Shaping a minibinder against a mycobacterial SnoaL-like protein

An arginine stands on a helix of the target, a SnoaL-like domain-containing protein from Mycobacterium, offering a positive charge beside a patch of leucines and an exposed strand edge. Our binder is a 67-residue miniprotein. Nothing here has been measured: every structure and every effect on binding is a prediction.

The target sequence: MAADGHPIEGVGSVSFDVADRLAIINLFGAYAYTYDHNRLDEFRRLFTESPELVLLHEGQPLSADIGTVMELLAARKAAFKAENNQRRHALNSFWFSSQGADEATGHCYVQVFAIKDGGPPAADLTGCYDFTAVKGDGRWRFSRWVVGIDQTQPGTA

The starting binder: MSKPLIKAGSKELSREIIAQAFKEGTATKLNGMIKVDEVALEADGKKYAVPKKLVIEYMVKNDIVFG

Backbone model:
Amino acid sequence: MAADGHPIEGVGSVSFDVADRLAIINLFGAYAYTYDHNRLDEFRRLFTESPELVLLHEGQPLSADIGTVMELLAARKAAFKAENNQRRHALNSFWFSSQGADEATGHCYVQVFAIKDGGPPAADLTGCYDFTAVKGDGRWRFSRWVVGIDQTQPGTA
Amino acid sequence: MSKPLIKAGSKELSREIIAQAFKEGTATKLNGMIKVDEVALEADGKKYAVPKKLVIEYMVKNDIVFG
């Protein structure tokens, strides 16, 4: 419990700003849509200027600055295009571990489907995202994003 | 010039990327600042500067996912 930072005690609480909650949830929809439709300039705007970005690879953190991550995502999208591989991210199962006036933390699940060569959609990967969102200048954006893809983790917690 | 662009926490991943960089002749033992187009990786107590392009290509080829 302490290691993942998602305490159960706050689940079911109504002590949070609903409009803020909905705005933060909408960030996840925009994340999936802009990434899948190769609108990476708009995807970038979902994040603060210098967010903490972490990949949990084989149970170990690997971090990079947003500029490098955007280059990686662009290269990955180009590889998918060359393989005729359309992708669809589904983000769900949101758990807000905390929410204040200007900061929220939580967790969600992701499933990614691949549609290769016009074939049927197939499940390709599953994983978890941990997030921190912050409000600045009247807008919520992600200041921390942790990606844990099940295939790259030795024994998920 | 700046801080490393990618910080690898996995020793096995770092070793694999460093090994690929040595195979291509592009690994440099790190003894100072890294170039803007490089990242610093560590394996076996030694630090290396490797090309950012190589790291990105390795991660794409091996499905090492940030998104």

At the outset, binder residues 5 to 9 run along the target's strand edge around Ser63. The binder's second helix lies against target Glu71, Leu72 and Ala75, its Asp63 pairs with that arginine, Arg76, and its Phe66 sits among the target's leucines. Every mutation is in the binder, and each variant is compared with the working design, the best so far.

What happens with Leu13→Glu, which puts a charge where leucine rests against target His57? The mutation is predicted to improve binding and enters the working design. Glu13 makes no lasting contact, but the binder shifts: its Phe22 and Leu30 now meet target Leu62, which Met59 leaves, and Thr28 pairs backbones with target Ser63. The gain probably comes from this new arrangement.

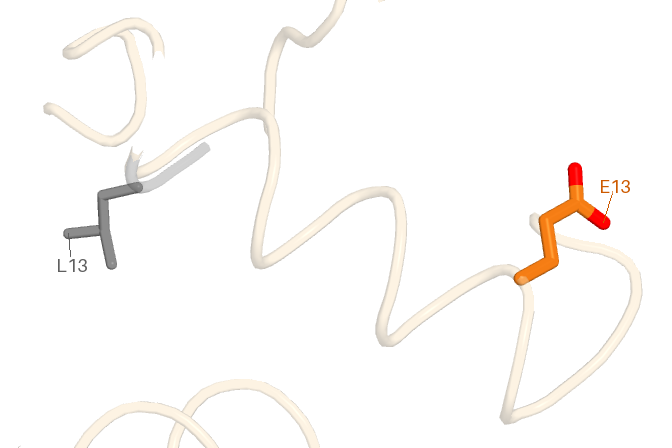
Leu13→Glu, with the old binder laid onto the new pose, the old side chain gray and the new one orange; target residues, blue in these close-ups, are too distant to appear. Dashes in these pictures mark polar contacts in a single prediction; the text follows the consensus of the predictions, so the two can differ.

Does Gly25→Lys make a difference, where the glycine only grazes target Gln60? Predicted binding is essentially unchanged, so the working design stays. Lysine lies against Gln60 and hydrogen-bonds to the backbone of target Glu58, but such contacts may add little if water serves equally well.

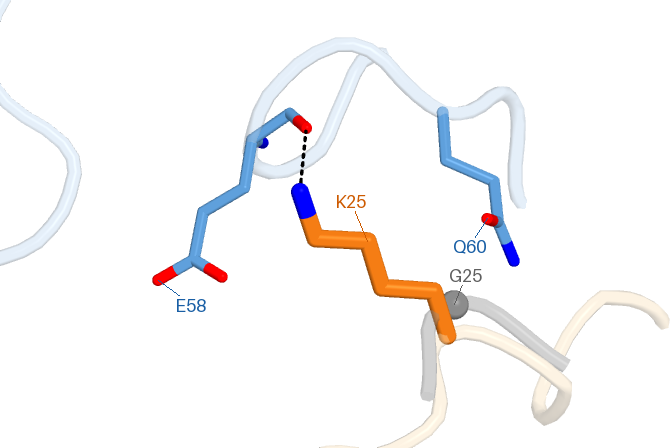
Gly25→Lys beside target Glu58 and Gln60.

And what of Gly25→Lys/Gly67→Gln, which also alters the terminal glycine, whose backbone hydrogen-bonds to target His89 and Tyr129? Expected affinity again holds level, and neither mutation is kept. Lys25 repeats its contacts, while Gln67 leans on target Tyr35, bonds to His89 and preserves the backbone link to Tyr129. The added contacts bring no evident benefit.

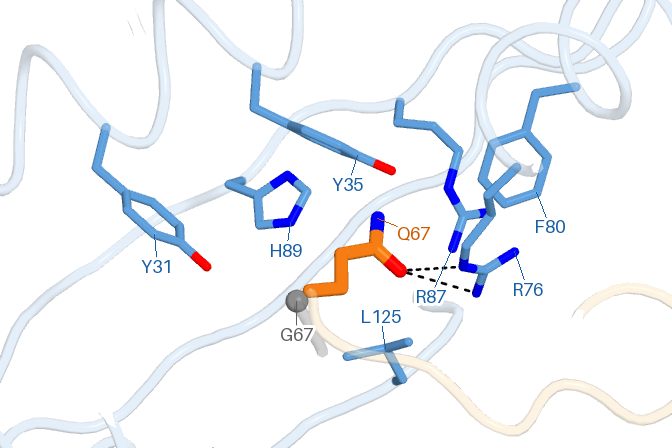
Gly67→Gln among target Tyr35, Arg76 and His89.

How does Ile34→Ser/Gly67→Gln fare, pairing that terminal change with the replacement of an isoleucine that has no stable target contact? This variant is expected to enhance affinity and becomes the working design. Ser34 hydrogen-bonds to target Asp65, packs against target Gly67 and bonds through its backbone to target Thr68; binder Asn31 and Met33 also gain hydrogen bonds. Gln67 bonds to target Tyr35 and Tyr129. A small polar residue may let the loop settle closer, though serine has not been tested alone.

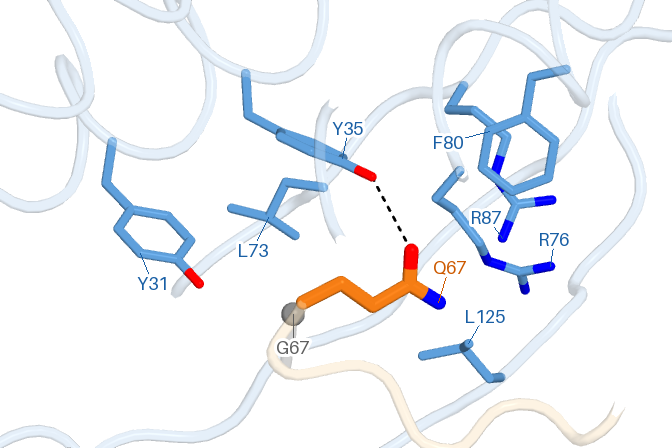
Gly67→Gln near target Tyr31, Tyr35 and Arg76.

What should we expect from Gly25→Lys/Ala27→Val/Lys53→Glu, given that Ala27 just brushes target Leu62 and the other two have no persistent contact? Together they are predicted to improve binding, and all three are carried forward. Lys25 reaches target Glu58 and Gln60, Val27 still only brushes Leu62, and Glu53 stays clear. Nearby, binder Met33 gains contacts with target Thr68 and Leu72, while Asn31 trades target Ser63 for the Asp65 backbone. The loop may be better seated, but no single mutation can claim the credit.

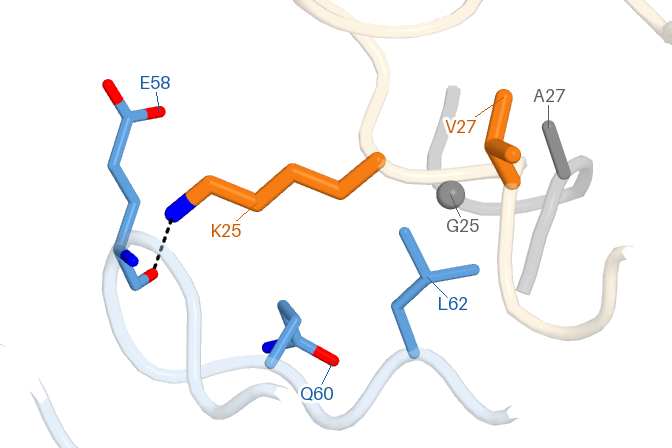
Gly25→Lys and Ala27→Val with target Glu58, Gln60 and Leu62.

Now take Lys25→Ile/Val27→Thr: what follows from replacing the lysine at target Glu58 and Gln60 along with the valine skirting Leu62? The pair is predicted to impair binding severely and is dropped. Ile25 loses the hydrogen bond and scarcely reaches Gln60, and Thr27 has no lasting contact. These small losses hardly explain so large a fall; a disturbed loop shape is possible, and either mutation could be responsible.

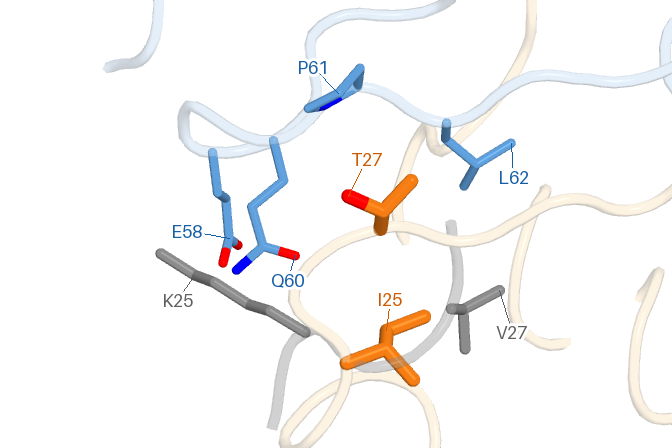
Lys25→Ile and Val27→Thr near target Glu58, Gln60 and Leu62.

Where does Lys25→Tyr/Asn62→Ala lead, replacing the same lysine and an asparagine at the fringe of target His57? Expected affinity stays about the same, as does the working design. Tyr25 hydrogen-bonds to target Glu58 and lies against it and Gln60, while Ala62 loses touch. Position 25 apparently has room for a ring.

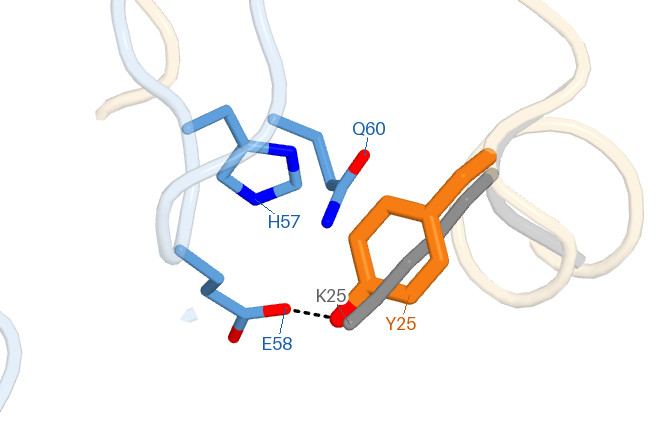
Lys25→Tyr beside target His57, Glu58 and Gln60.

Can Ala40→Pro matter, in a binder strand position with no regular target contact? It leaves predicted binding much as it was and is not adopted. Proline also stays off the target, and binder Met33 slips from target Leu72. Proline often disrupts strands, but this position seems to accommodate it.

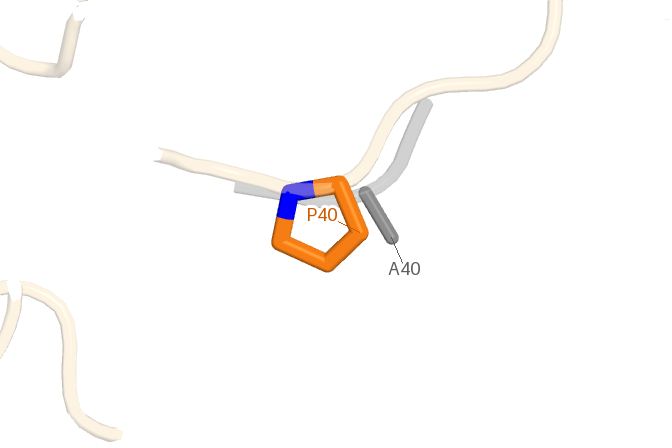
Ala40→Pro, with no target residue near enough to show.

What comes of Lys25→Asn/Asp63→Asn, which alters both the lysine at target Glu58 and Gln60 and the aspartate salt-bridged to target Arg76? Little change in affinity is expected, and the pair is set aside. Asn25 keeps the Gln60 contact, Asn63 hydrogen-bonds to Arg76, and binder Gln67 picks up target Leu73 and His89. A neutral partner may suffice for the arginine, although those other contacts could mask a cost.

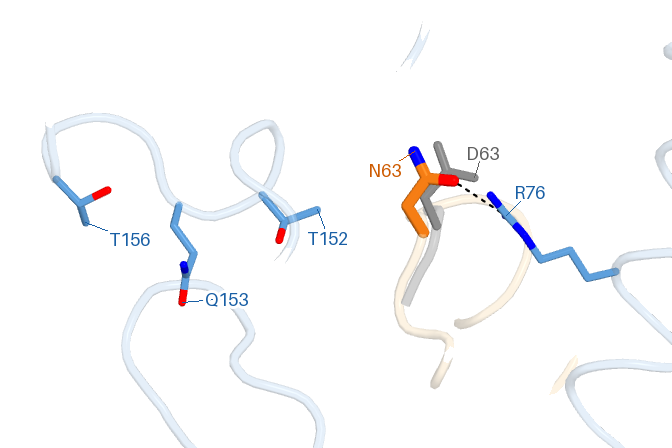
Asp63→Asn facing target Arg76.

How about Asn31→Tyr/Val65→Arg, where the asparagine bonds to the backbone of target Asp65 and the valine rests on target Arg76? The predicted effect on binding is negligible, so neither is retained. Tyr31 spreads over target Ser63, Ala64 and Asp65, hydrogen-bonding to the serine. Arg65 forms a salt bridge with target Asp124 but approaches the positive Arg76 and Arg87, so attraction and repulsion may cancel.

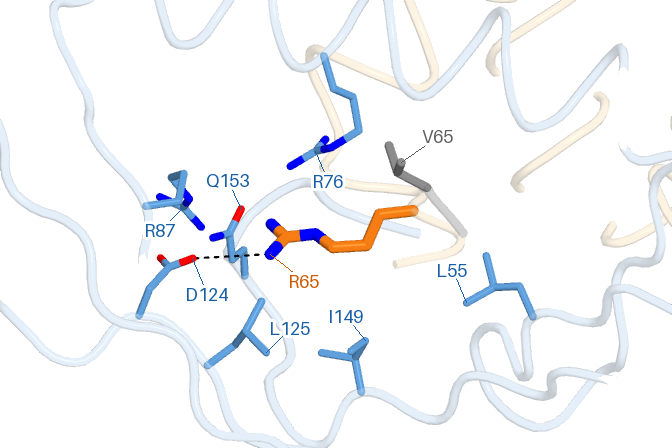
Val65→Arg among target Arg76, Arg87, Asp124 and Leu125.

Will Lys29→Asn register, when the lysine makes only glancing contact with target Leu62 and Ser63? It is expected to enhance affinity and joins the working design. Asparagine touches those residues just as lightly, but binder Ser34 shows a renewed backbone hydrogen bond to target Thr68. The benefit may be indirect, through loop shape or the removal of a positive charge.

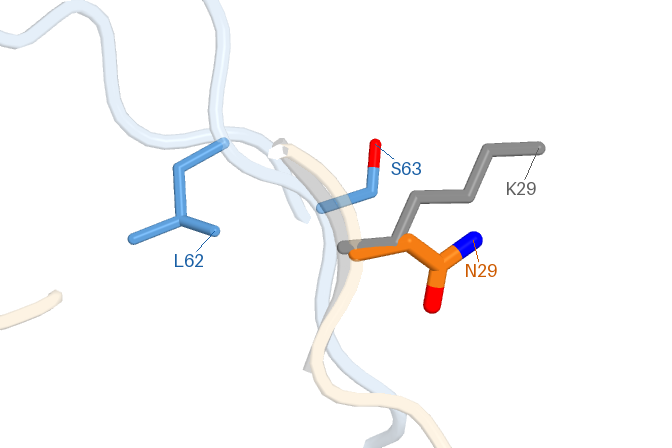
Lys29→Asn next to target Leu62 and Ser63.

What, then, of Asn29→Arg, at that same light contact with target Leu62 and Ser63? Arginine is expected to reduce affinity, so asparagine remains. The contacts look alike and offer no explanation. Since both lysine and arginine trail asparagine, a long, positive side chain seems ill suited here.

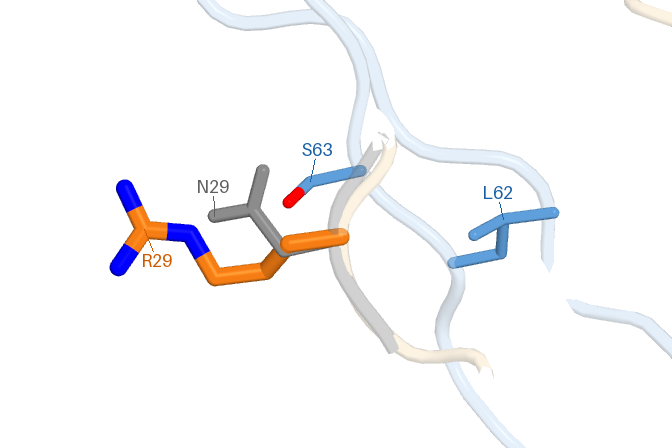
Asn29→Arg next to target Leu62 and Ser63.

What does Val60→Trp do where the binder's helix presses on target Ala75 and Arg76? Predicted binding barely moves, and valine stays. Tryptophan packs against Arg76 and target Ala79, and a backbone hydrogen bond to Arg76 appears. There seems to be space for bulk, but no reward for filling it.

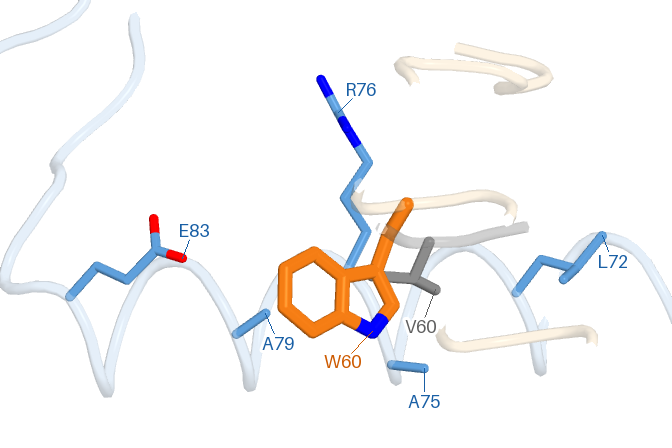
Val60→Trp over target Ala75, Arg76 and Ala79.

How does the loop respond to Ser34→Glu, given that serine sits against target Gly67 and bonds through its backbone to target Thr68? No appreciable change in affinity is expected, and serine is retained. Glutamate preserves both contacts, suggesting that the backbone's placement matters more than the serine hydroxyl.

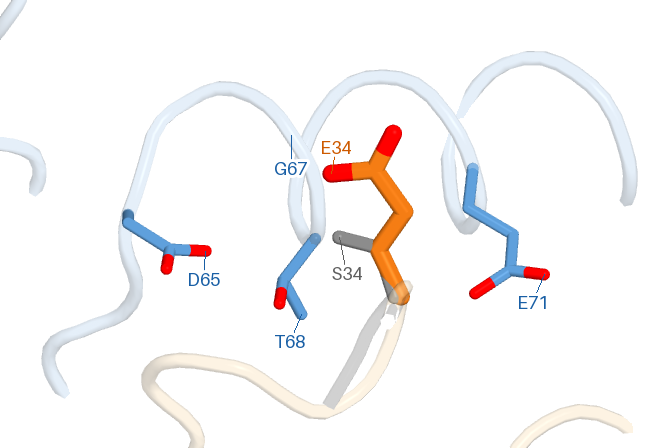
Ser34→Glu near target Asp65, Gly67, Thr68 and Glu71.

Consider Leu30→Phe/Asn31→Ser/Phe66→Ile. Leu30 contacts target Leu62, Ser63 and Thr68, Asn31 meets target Ala64 and Asp65, and Phe66 nestles among target residues including Leu53, Leu55, Val69 and Leu72; what happens when all three change? Predicted binding is comparable, and the working design stands. Phe30 keeps the leucine's contacts, and Ser31 still bonds to the Asp65 backbone. Ile66 packs against target Leu55, Val69 and Val147, while binder Val65 reaches target Leu72 and Leu73. This greasy patch appears to accept more than one packing arrangement.

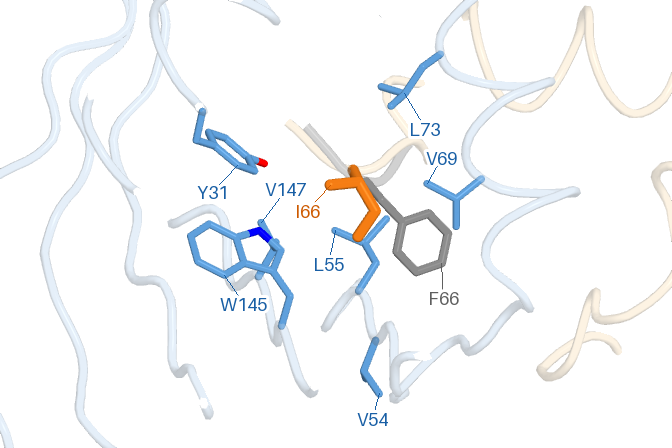
Phe66→Ile among target Leu55, Val69 and Val147.

What is the effect of Lys25→Gly, removing a side chain that now just rests on target Gln60? Expected affinity is about equal, and lysine stays in place. Glycine makes no sustained contact, which fits the earlier indication that this lysine contributes little itself.

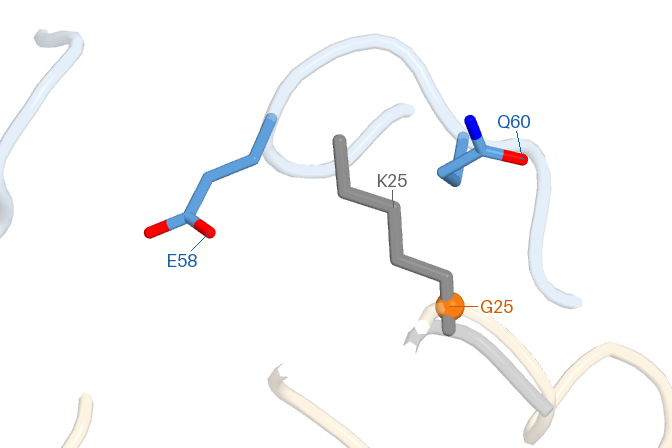
Lys25→Gly beside target Glu58 and Gln60.

And Ser34→Val, at the serine that meets target Gly67 and Thr68? This mutation is predicted to impair binding sharply and is rejected. Val34 loses hold of the target, and backbone hydrogen bonds vanish from binder Leu30 and Met33 to target Thr68 and from binder Gly32 to target Asp65. Like the original isoleucine, valine is hydrophobic and branches next to the backbone, which may keep the loop from seating as it does with serine or glutamate.

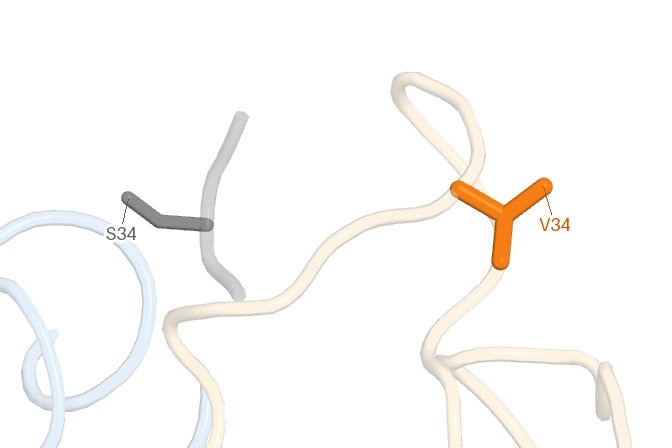
Ser34→Val, with the old binder laid onto the new pose and no target residue near enough to show.

The best design overall carries Leu13→Glu/Gly25→Lys/Ala27→Val/Lys29→Asn/Ile34→Ser/Lys53→Glu/Gly67→Gln. It is predicted to bind far better than the starting binder, with a confidently modelled interface.

Its sequence: MSKPLIKAGSKEESREIIAQAFKEKTVTNLNGMSKVDEVALEADGKKYAVPKELVIEYMVKNDIVFQ

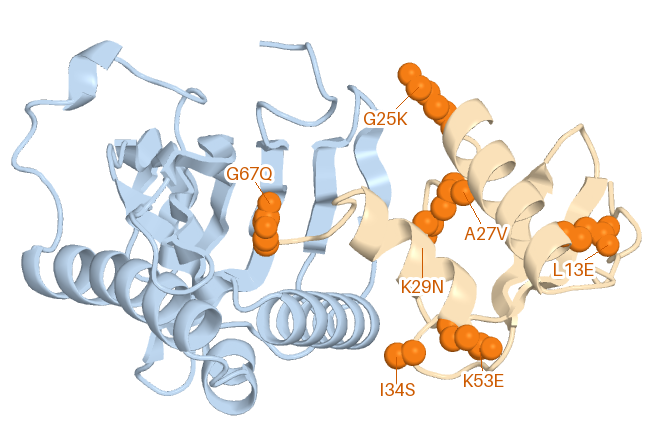
The whole final complex, with the target pale blue, the binder pale orange and the side chains that differ from the start as orange spheres.

So what does this target want? The predictions favor a binder loop, residues 28 to 34, that lays its backbone along target Ser63, Asp65 and Thr68, with hydrophobic side chains at 30 and 33 covering target Leu62 and Leu72. They favor a polar residue at 34, serine or glutamate, and asparagine at 29. Away from direct contact, glutamate at 13 is preferred to leucine, apparently through the pose it allows.

The rest of the modelled interface relies on nonpolar binder residues 56, 59 and 60 against the target helix, Lys52 paired with target Glu71, a hydrogen-bond acceptor at 63 for target Arg76, and a hydrophobic residue at 66 among the target's leucines. The backbone at binder position 67 holds target Tyr129.

The predictions argue against valine and probably isoleucine at 34, long positive side chains at 29, and the combination of Ile25 with Thr27. Extra side-chain contacts at 25 or 60 bring no predicted gain on their own; what seems to count most is letting the loop's backbone sit against the target.